# Side-chain changes in a minibinder against the putative mRNA interferase YoeB

The surface covered by the starting binder consisted mainly of one helix, with hydrophobic residues along its middle and acidic residues near both ends, together with neighbouring strand residues. It belongs to the putative mRNA interferase YoeB from Ignavibacteria.

Target sequence: MWSNESLRQIKNIKKNQPDEQKYLQKIAALIEDIQKSPFKGLGKPEPLKHKYEGCWSRRINIQDRLIYKVEKKEIQIISILGHYN

Starting minibinder, 93 residues: MKKRLEIEGSLAVILQAYELNPEKGIKLFVKKYKNYKKNPGKPEAFLVTKEEYAEVFGEEALKKKEGKIKMSLDEFKRLIERMAKELEKYKKQ

Predicted structure:
């Protein structure tokens, strides 16, 4: 039989999903989608220019982008870039 | 400087710290994420400093570390998913 403290802890975990957890889960979902379809899918994939020539981006959220490069044998995660205007 | 902990290594370093010691890795991620949120538009906020690296891996690891850390996409995804599941366990401690 479970204690009242154990039940309370389970409720708090489910109810209070932290912002950090959602951020990591979004990155994982993007990576899975990149592996399936490197150039289209989740996060509005866009080719980059200039100093990131040859790289692609996907949106993690409104502010942040995951930068990756597609090679013939692999995909490399280059950066996570913050938003700015 | 030849050491490569800047762009592609930041989250990978944190994930390696998590693999070595889940509590230290998660606390490091939470620290960098809070700093990142305070400084939007500065992607280097996720950069693991030499001091932070030594705190997790020991001072001896600094002497042997050169270049950037590479991680396969499968490993990267798996560690991210695991760390996300365990985040609450160690964040509040």

Binding was never measured, and all structures and outcomes described here were computed. In each round, a script changed the best design so far, termed the current lead.

## The middle of the target helix

Round 1 made F76Y in binder helix 5, and predicted binding improved. Like the phenylalanine, Tyr76 lay against target Ile31 and Ile77, and its hydroxyl had no evident partner. Elsewhere, binder Lys70 gained a salt bridge to target Glu74, while binder Tyr33 lost a hydrogen bond to target Asp19. The local contacts did not explain the gain. F76Y was carried forward.

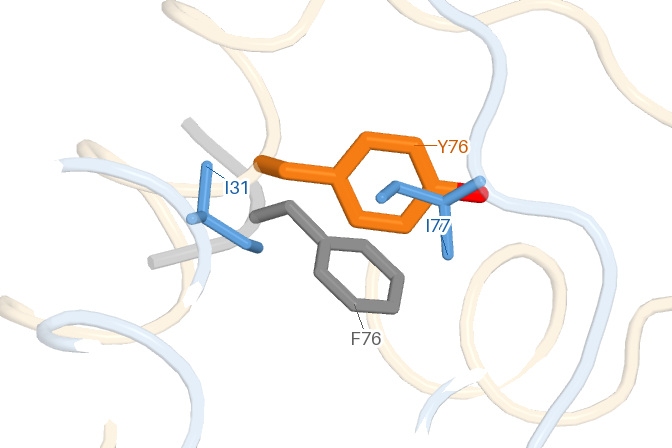
F76Y beside target Ile31 and Ile77, with the old side chain in gray, the new one in orange and target residues in blue. Throughout, dashed lines are the polar contacts of just the one model drawn; the description keeps to bonds found in a majority of the models.

Round 2 combined F29P in helix 2 with E81P in helix 5, and the computed consequence for complex formation was a large loss. Binder Phe29 had covered target Glu20 and Leu24, whereas binder Glu81 only grazed target Ala28. The variant could not be placed reliably. Proline lacks the backbone amide hydrogen that a helix uses, so either change may have distorted the binding face.

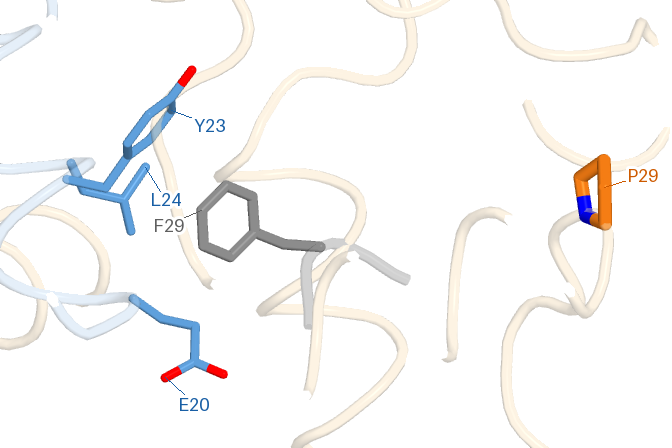
F29P, overlaid on the earlier pose, near target Glu20, Tyr23 and Leu24.

Following K37L in helix 2 and A84I in helix 5, the round 3 binder was predicted to bind more weakly. Position 37 had no persistent target contact with either side chain. Binder Ala84 had rested on target Leu24, and isoleucine reached Gln25 as well. The pair was discarded, with neither change's share established.

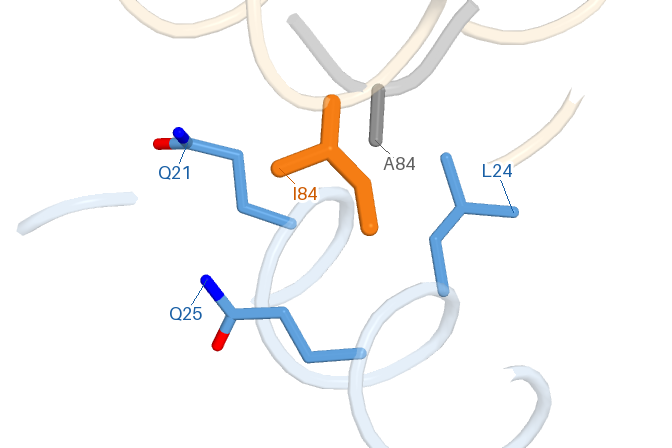
A84I facing target Gln21, Leu24 and Gln25.

For the binder carrying A84I alone, in round 4, modelled association was disfavored relative to the current lead. Ile84 again met target Leu24 and Gln25. Binder Pro22 and Glu86 picked up target Trp2, but the salt bridge from binder Lys91 to target Glu20 disappeared. A84I was thus sufficient for a loss, perhaps because a branched side chain fitted poorly between the helices in this pose.

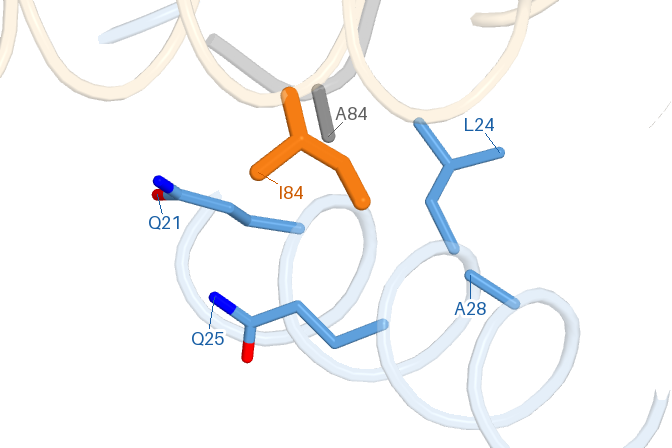
A84I near target Gln21, Leu24, Gln25 and Ala28, with the old binder overlaid on the new pose.

The L73F variant of round 5 was expected to lose affinity. Leu73, in binder helix 5, had bridged target Ile31 and Gln35 on the helix and Ile75 and Ile77 on the strand. Phenylalanine gave up Ile31 and Ile77 and reached Ile34, suggesting that the rigid ring could not occupy the same groove. Leucine was retained.

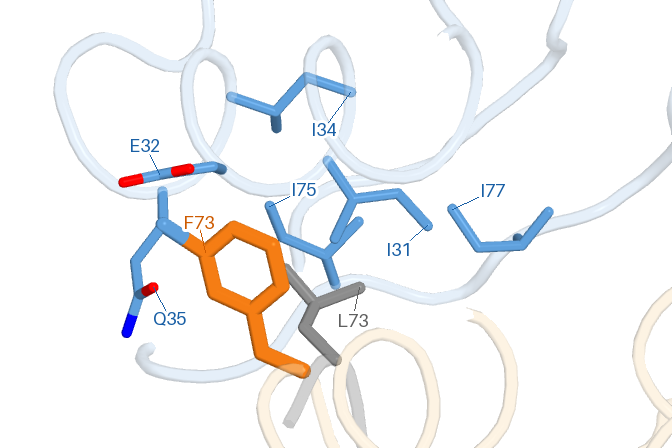
L73F among target Ile31, Ile34, Gln35, Ile75 and Ile77.

## Around the start of the target helix

Round 6 introduced L87E in helix 5, and predicted binding worsened sharply. Binder Leu87 had leaned on target Glu20, and the variant had no dependable placement. A carboxylate here would probably be repelled by Glu20, besides offering less nonpolar surface.

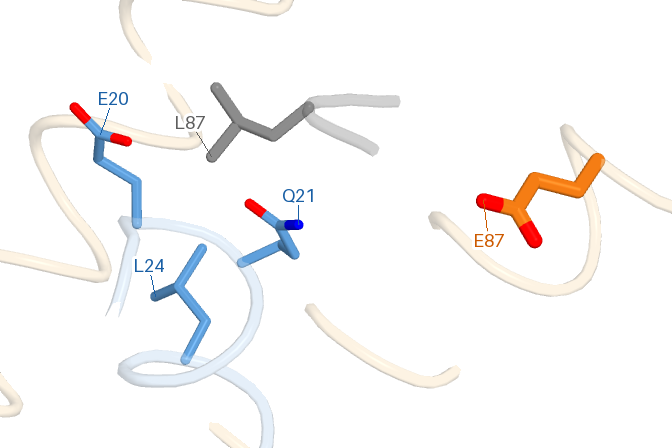
L87E, overlaid on the earlier pose, beside target Glu20, Gln21 and Leu24.

In round 7, A84E brought a large computed loss in complex formation. Where alanine had touched only target Leu24, glutamate also contacted Gln21 and Gln25, with hydrogen bonds to both. The pose shifted, and binder Leu11 met target Ile27. The added contacts evidently did not compensate, possibly because confining a long, charged side chain between helices is costly.

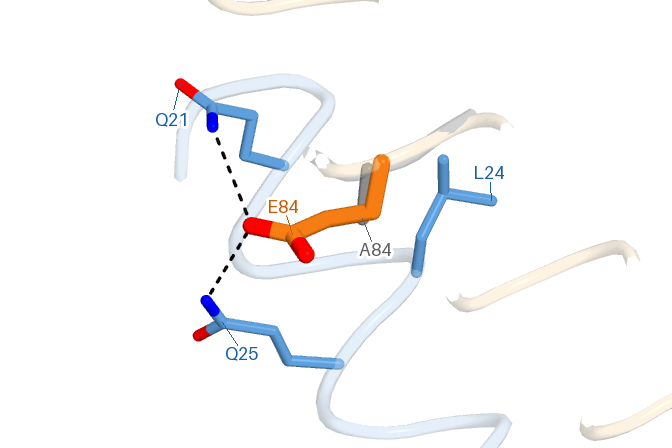
A84E against target Gln21, Leu24 and Gln25.

Following V30A in helix 2, the round 8 binder was predicted to bind far more weakly. Binder Val30 had only brushed target Glu20, yet no reliable complex emerged without it. So marginal a contact does not explain the result; the valine may instead have supported the binder's own fold.

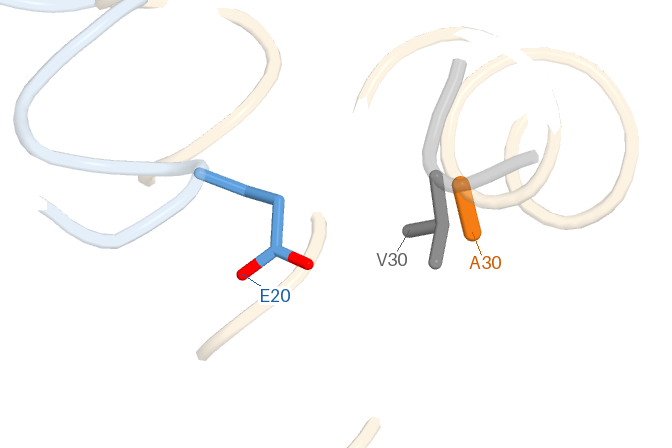
V30A, overlaid on the earlier pose, near target Glu20.

For the binder carrying E6V in strand 1 and A84I in helix 5, in round 9, modelled association was favored over the current lead. Binder Glu6 had made no lasting contact. Val6 lay against target Glu74 and Gln76 and formed backbone hydrogen bonds with Ile75 and Ile77, pairing the two strands. The pose shifted: binder Ile84 met target Gln21 and Gln25 instead of Leu24, binder Lys3 engaged target Gln35, Val70 and Glu71, and binder Leu73 left target Ile31 and Ile75.

Since A84I alone had been unfavorable, E6V made the difference, although it was never tested by itself. Valine favors strand conformations and removes a negative charge near target Glu74, both of which plausibly encouraged pairing. Both changes were carried forward.

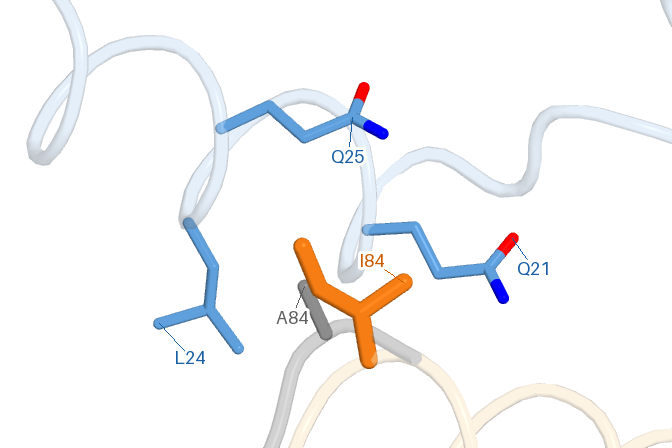
A84I alongside target Gln21, Leu24 and Gln25.

## Tyrosines on the binder's helical face

The Y76I variant of round 10 was expected to lose considerable affinity. Binder Tyr76 had spanned target Ala28 and Ile31, but isoleucine reached only Ile31. New contacts from binder Leu5 to target Gln35 and Ile75 did not offset this. A broad ring probably covers this patch better than a shorter, branched side chain, and tyrosine was kept.

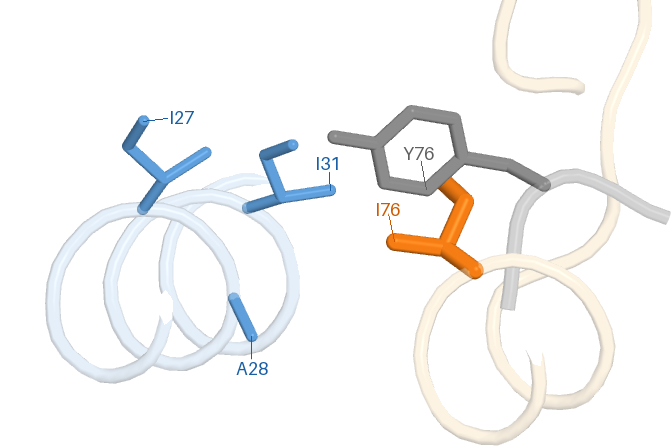
Y76I opposite target Ile27, Ala28 and Ile31.

Round 11 made Y36L in helix 2, and predicted binding held about steady. Binder Tyr36 had hydrogen-bonded to target Gln63 and Asp64; leucine lost those bonds but touched Tyr23 and Asp64. Nonpolar contact may have substituted for hydrogen bonds that were worth little in competition with water. The current lead was unchanged.

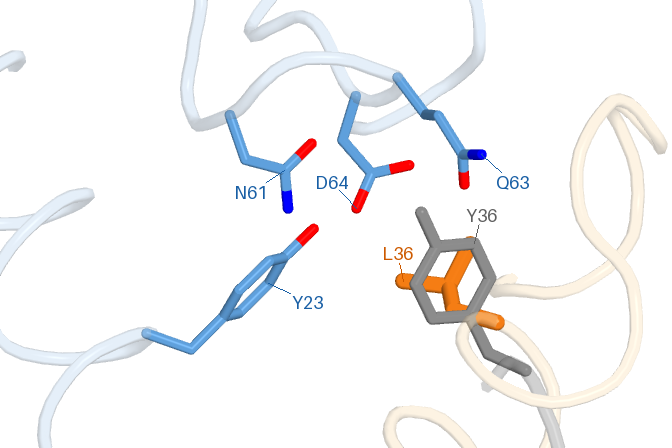
Y36L near target Tyr23, Asn61, Gln63 and Asp64.

## The two ends of the interface

In round 12, the computed consequence of L87R for complex formation was a loss. Binder Leu87 had contacted target Glu20 and Gln21. Arginine touched target Pro18 and Gln21 and formed a salt bridge with Glu20, but binder Lys91 lost its own bridge to that residue. One ion pair apparently just replaced another, while a backbone hydrogen bond between binder Pro43 and target Gly82 also disappeared.

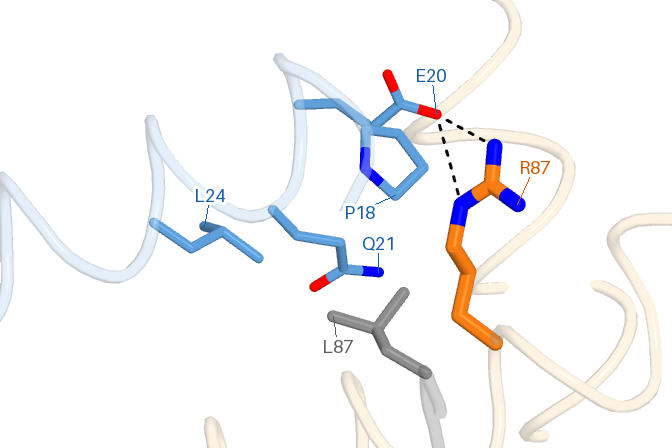
L87R beside target Pro18, Glu20, Gln21 and Leu24.

Following K3L near the binder's N terminus, the round 13 design was predicted to bind more weakly. Lys3 had stretched along target Val70, Lys73, Glu74 and Ile75, with hydrogen bonds to Gln35 and to the backbone of Glu71 and Lys72. Leucine retained only Lys73 and Ile75. It cannot donate side-chain hydrogen bonds to loop carbonyls, which likely explains the preference for lysine.

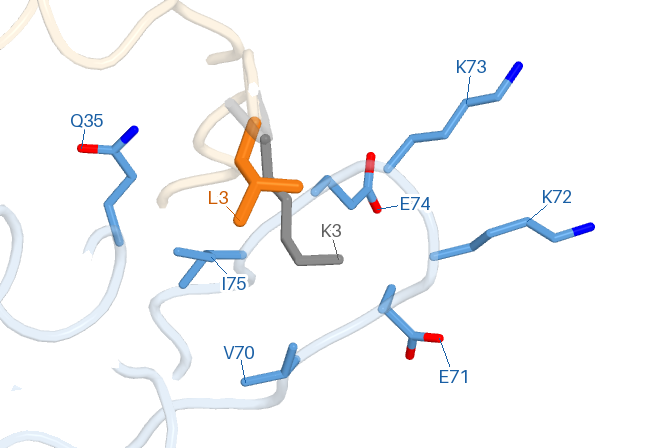
K3L near target Gln35 and the segment from Val70 to Ile75.

For the binder carrying F29K in helix 2 and K77H in helix 5, in round 14, modelled association was strongly disfavored relative to the current lead. Binder Phe29 had covered target Glu20 and Leu24, and binder Lys77 had formed a salt bridge with target Glu32. No trustworthy pose was obtained. Losing the aromatic contact, replacing the charge with a mostly neutral histidine, or both could have been responsible.

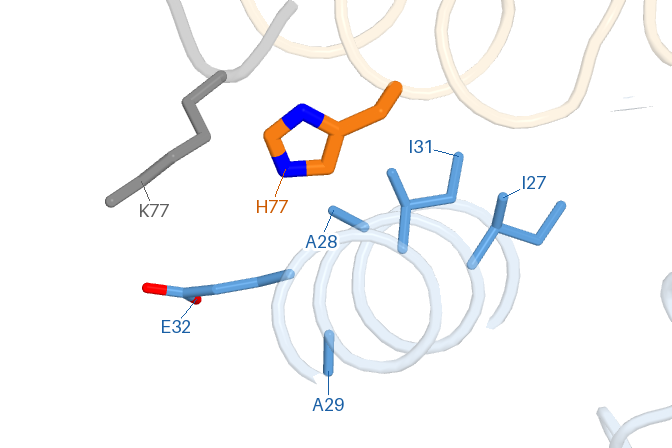
K77H, overlaid on the earlier pose, near target Ala28, Ile31 and Glu32.

## The binder loop after helix 2

The round 15 variant, with loop changes G41Q and E44Y, was expected to keep roughly the affinity of the current lead. Binder Gly41 had skimmed target His83 and Tyr84, and glutamine settled against Tyr84. Binder Glu44 had skimmed target Ile80 and Leu81, and tyrosine rested on Leu81 and hydrogen-bonded to Lys51. These peripheral contacts seemingly added little, and neither change was adopted.

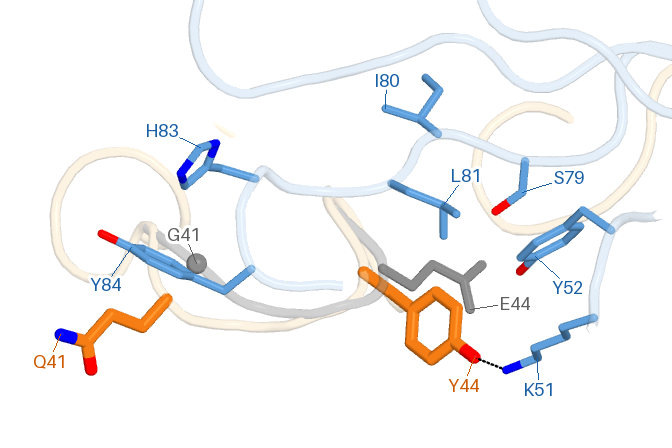
G41Q and E44Y near target Lys51, Ile80, Leu81, His83 and Tyr84.

Round 16 paired F46T in the same loop with I84L in helix 5, and predicted binding worsened. Binder Phe46 had linked target Tyr23 and Ile80, whereas threonine touched only Leu81. Binder Leu84 kept target Gln21 and Gln25 and added Leu24. Loss of the ring is a plausible cause, but the changes were not separated.

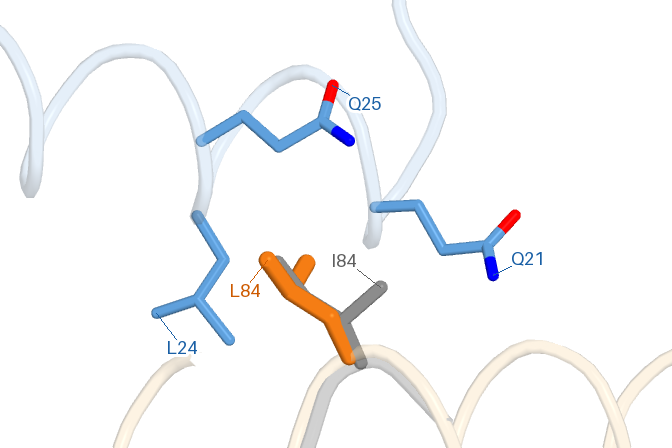
I84L facing target Gln21, Leu24 and Gln25.

## Binder helices and the N-terminal segment

In round 17, L87Q produced a computed loss in complex formation. Glutamine made only glancing contact with target Glu20 and Gln21, where leucine had sat closely. Acidic, basic and neutral polar replacements had now each fared worse, suggesting that position 87 benefits from a hydrophobic side chain despite its polar neighbours.

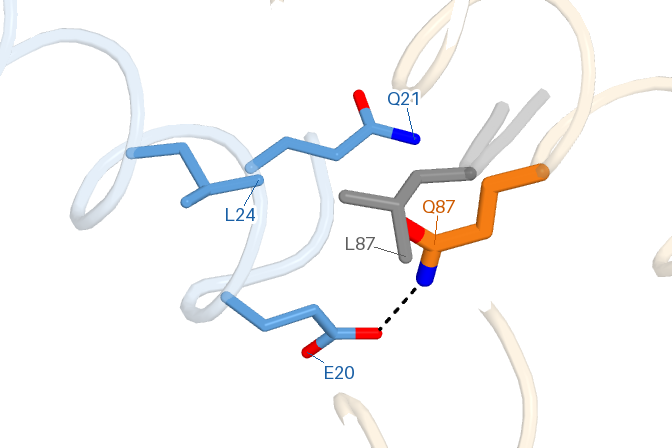
L87Q beside target Glu20, Gln21 and Leu24.

Following Y18F in helix 1, the round 18 binder was predicted to bind more strongly. Neither residue made sustained contact with the target, and the backbone bond between binder Pro43 and target Gly82 was lost, so the contacts offered no explanation. Removing the hydroxyl may have suited the binder's internal packing. Y18F was carried forward.

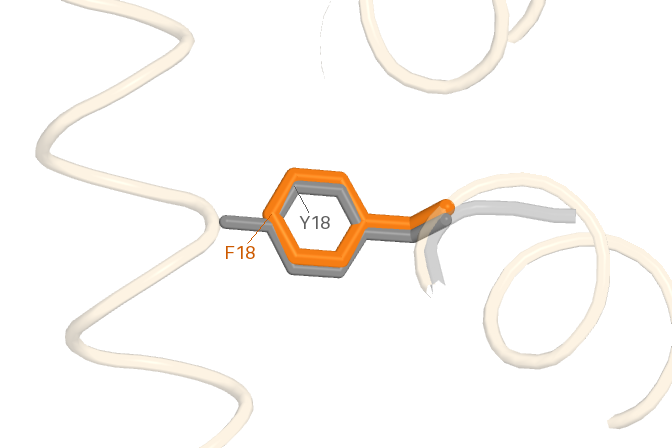
Y18F, with no target residue near enough to be drawn.

For the binder carrying K2L near the N terminus and L73S in helix 5, in round 19, modelled association was strongly disfavored relative to the current lead. Position 2 lost a faint contact with target Gln35. Binder Leu73 had lain against target Glu32 and Gln35; serine left Glu32 and formed hydrogen bonds with Gln35 and, through its backbone, Ile75. Binder Lys3 lost target Val70, and binder Arg4 lost its salt bridge to target Glu74. Either change may have unsettled the adjoining strand, and both were discarded.

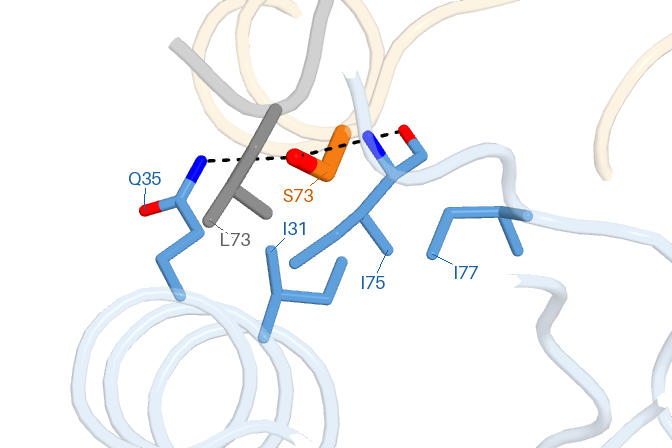
L73S near target Ile31, Gln35, Ile75 and Ile77, with the old binder overlaid on the new pose.

## The interface as a whole

The best design came from round 18 and carried E6V, Y18F, F76Y and A84I. Its predicted binding was far better than that of the starting binder, and its interface was modelled with confidence.

Final sequence: MKKRLVIEGSLAVILQAFELNPEKGIKLFVKKYKNYKKNPGKPEAFLVTKEEYAEVFGEEALKKKEGKIKMSLDEYKRLIERMIKELEKYKKQ

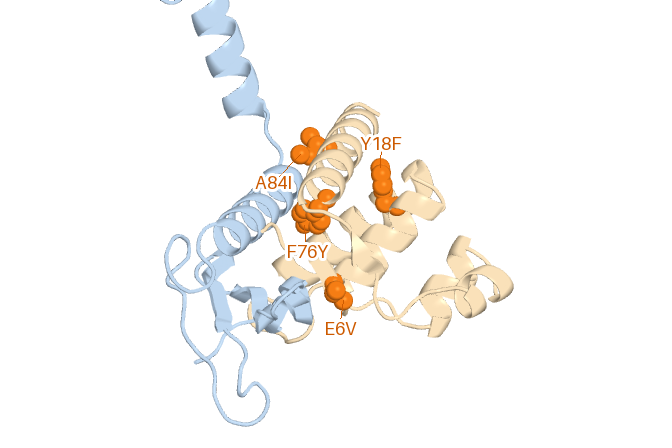
The final complex, with the target in pale blue, the binder in pale orange and side chains that differ from the start as orange spheres.

The predictions favored a binder that both covered the target helix and paired with the target strand at Ile75 and Ile77. Pairing came with a strand-forming valine at binder position 6, supported by a hydrogen-bonding lysine at 3. Over the helix, they favored an aromatic ring at 76, preferably tyrosine, and leucines at 73 and 87. Position 84 depended on context, with alanine preferred in the earlier pose and isoleucine accepted alongside Val6. Binder Val30 and Phe18 were favored despite little or no target contact. The aromatic rings of binder Phe29 and Phe46 and the charge of Lys77 also appeared worth keeping, though only paired changes tested them.

The predictions argued against prolines in the contacting helices, glutamate at binder positions 84 or 87 near the acidic start of the target helix, and polar replacements for Leu87. Extra contacts alone were no assurance of better predicted binding.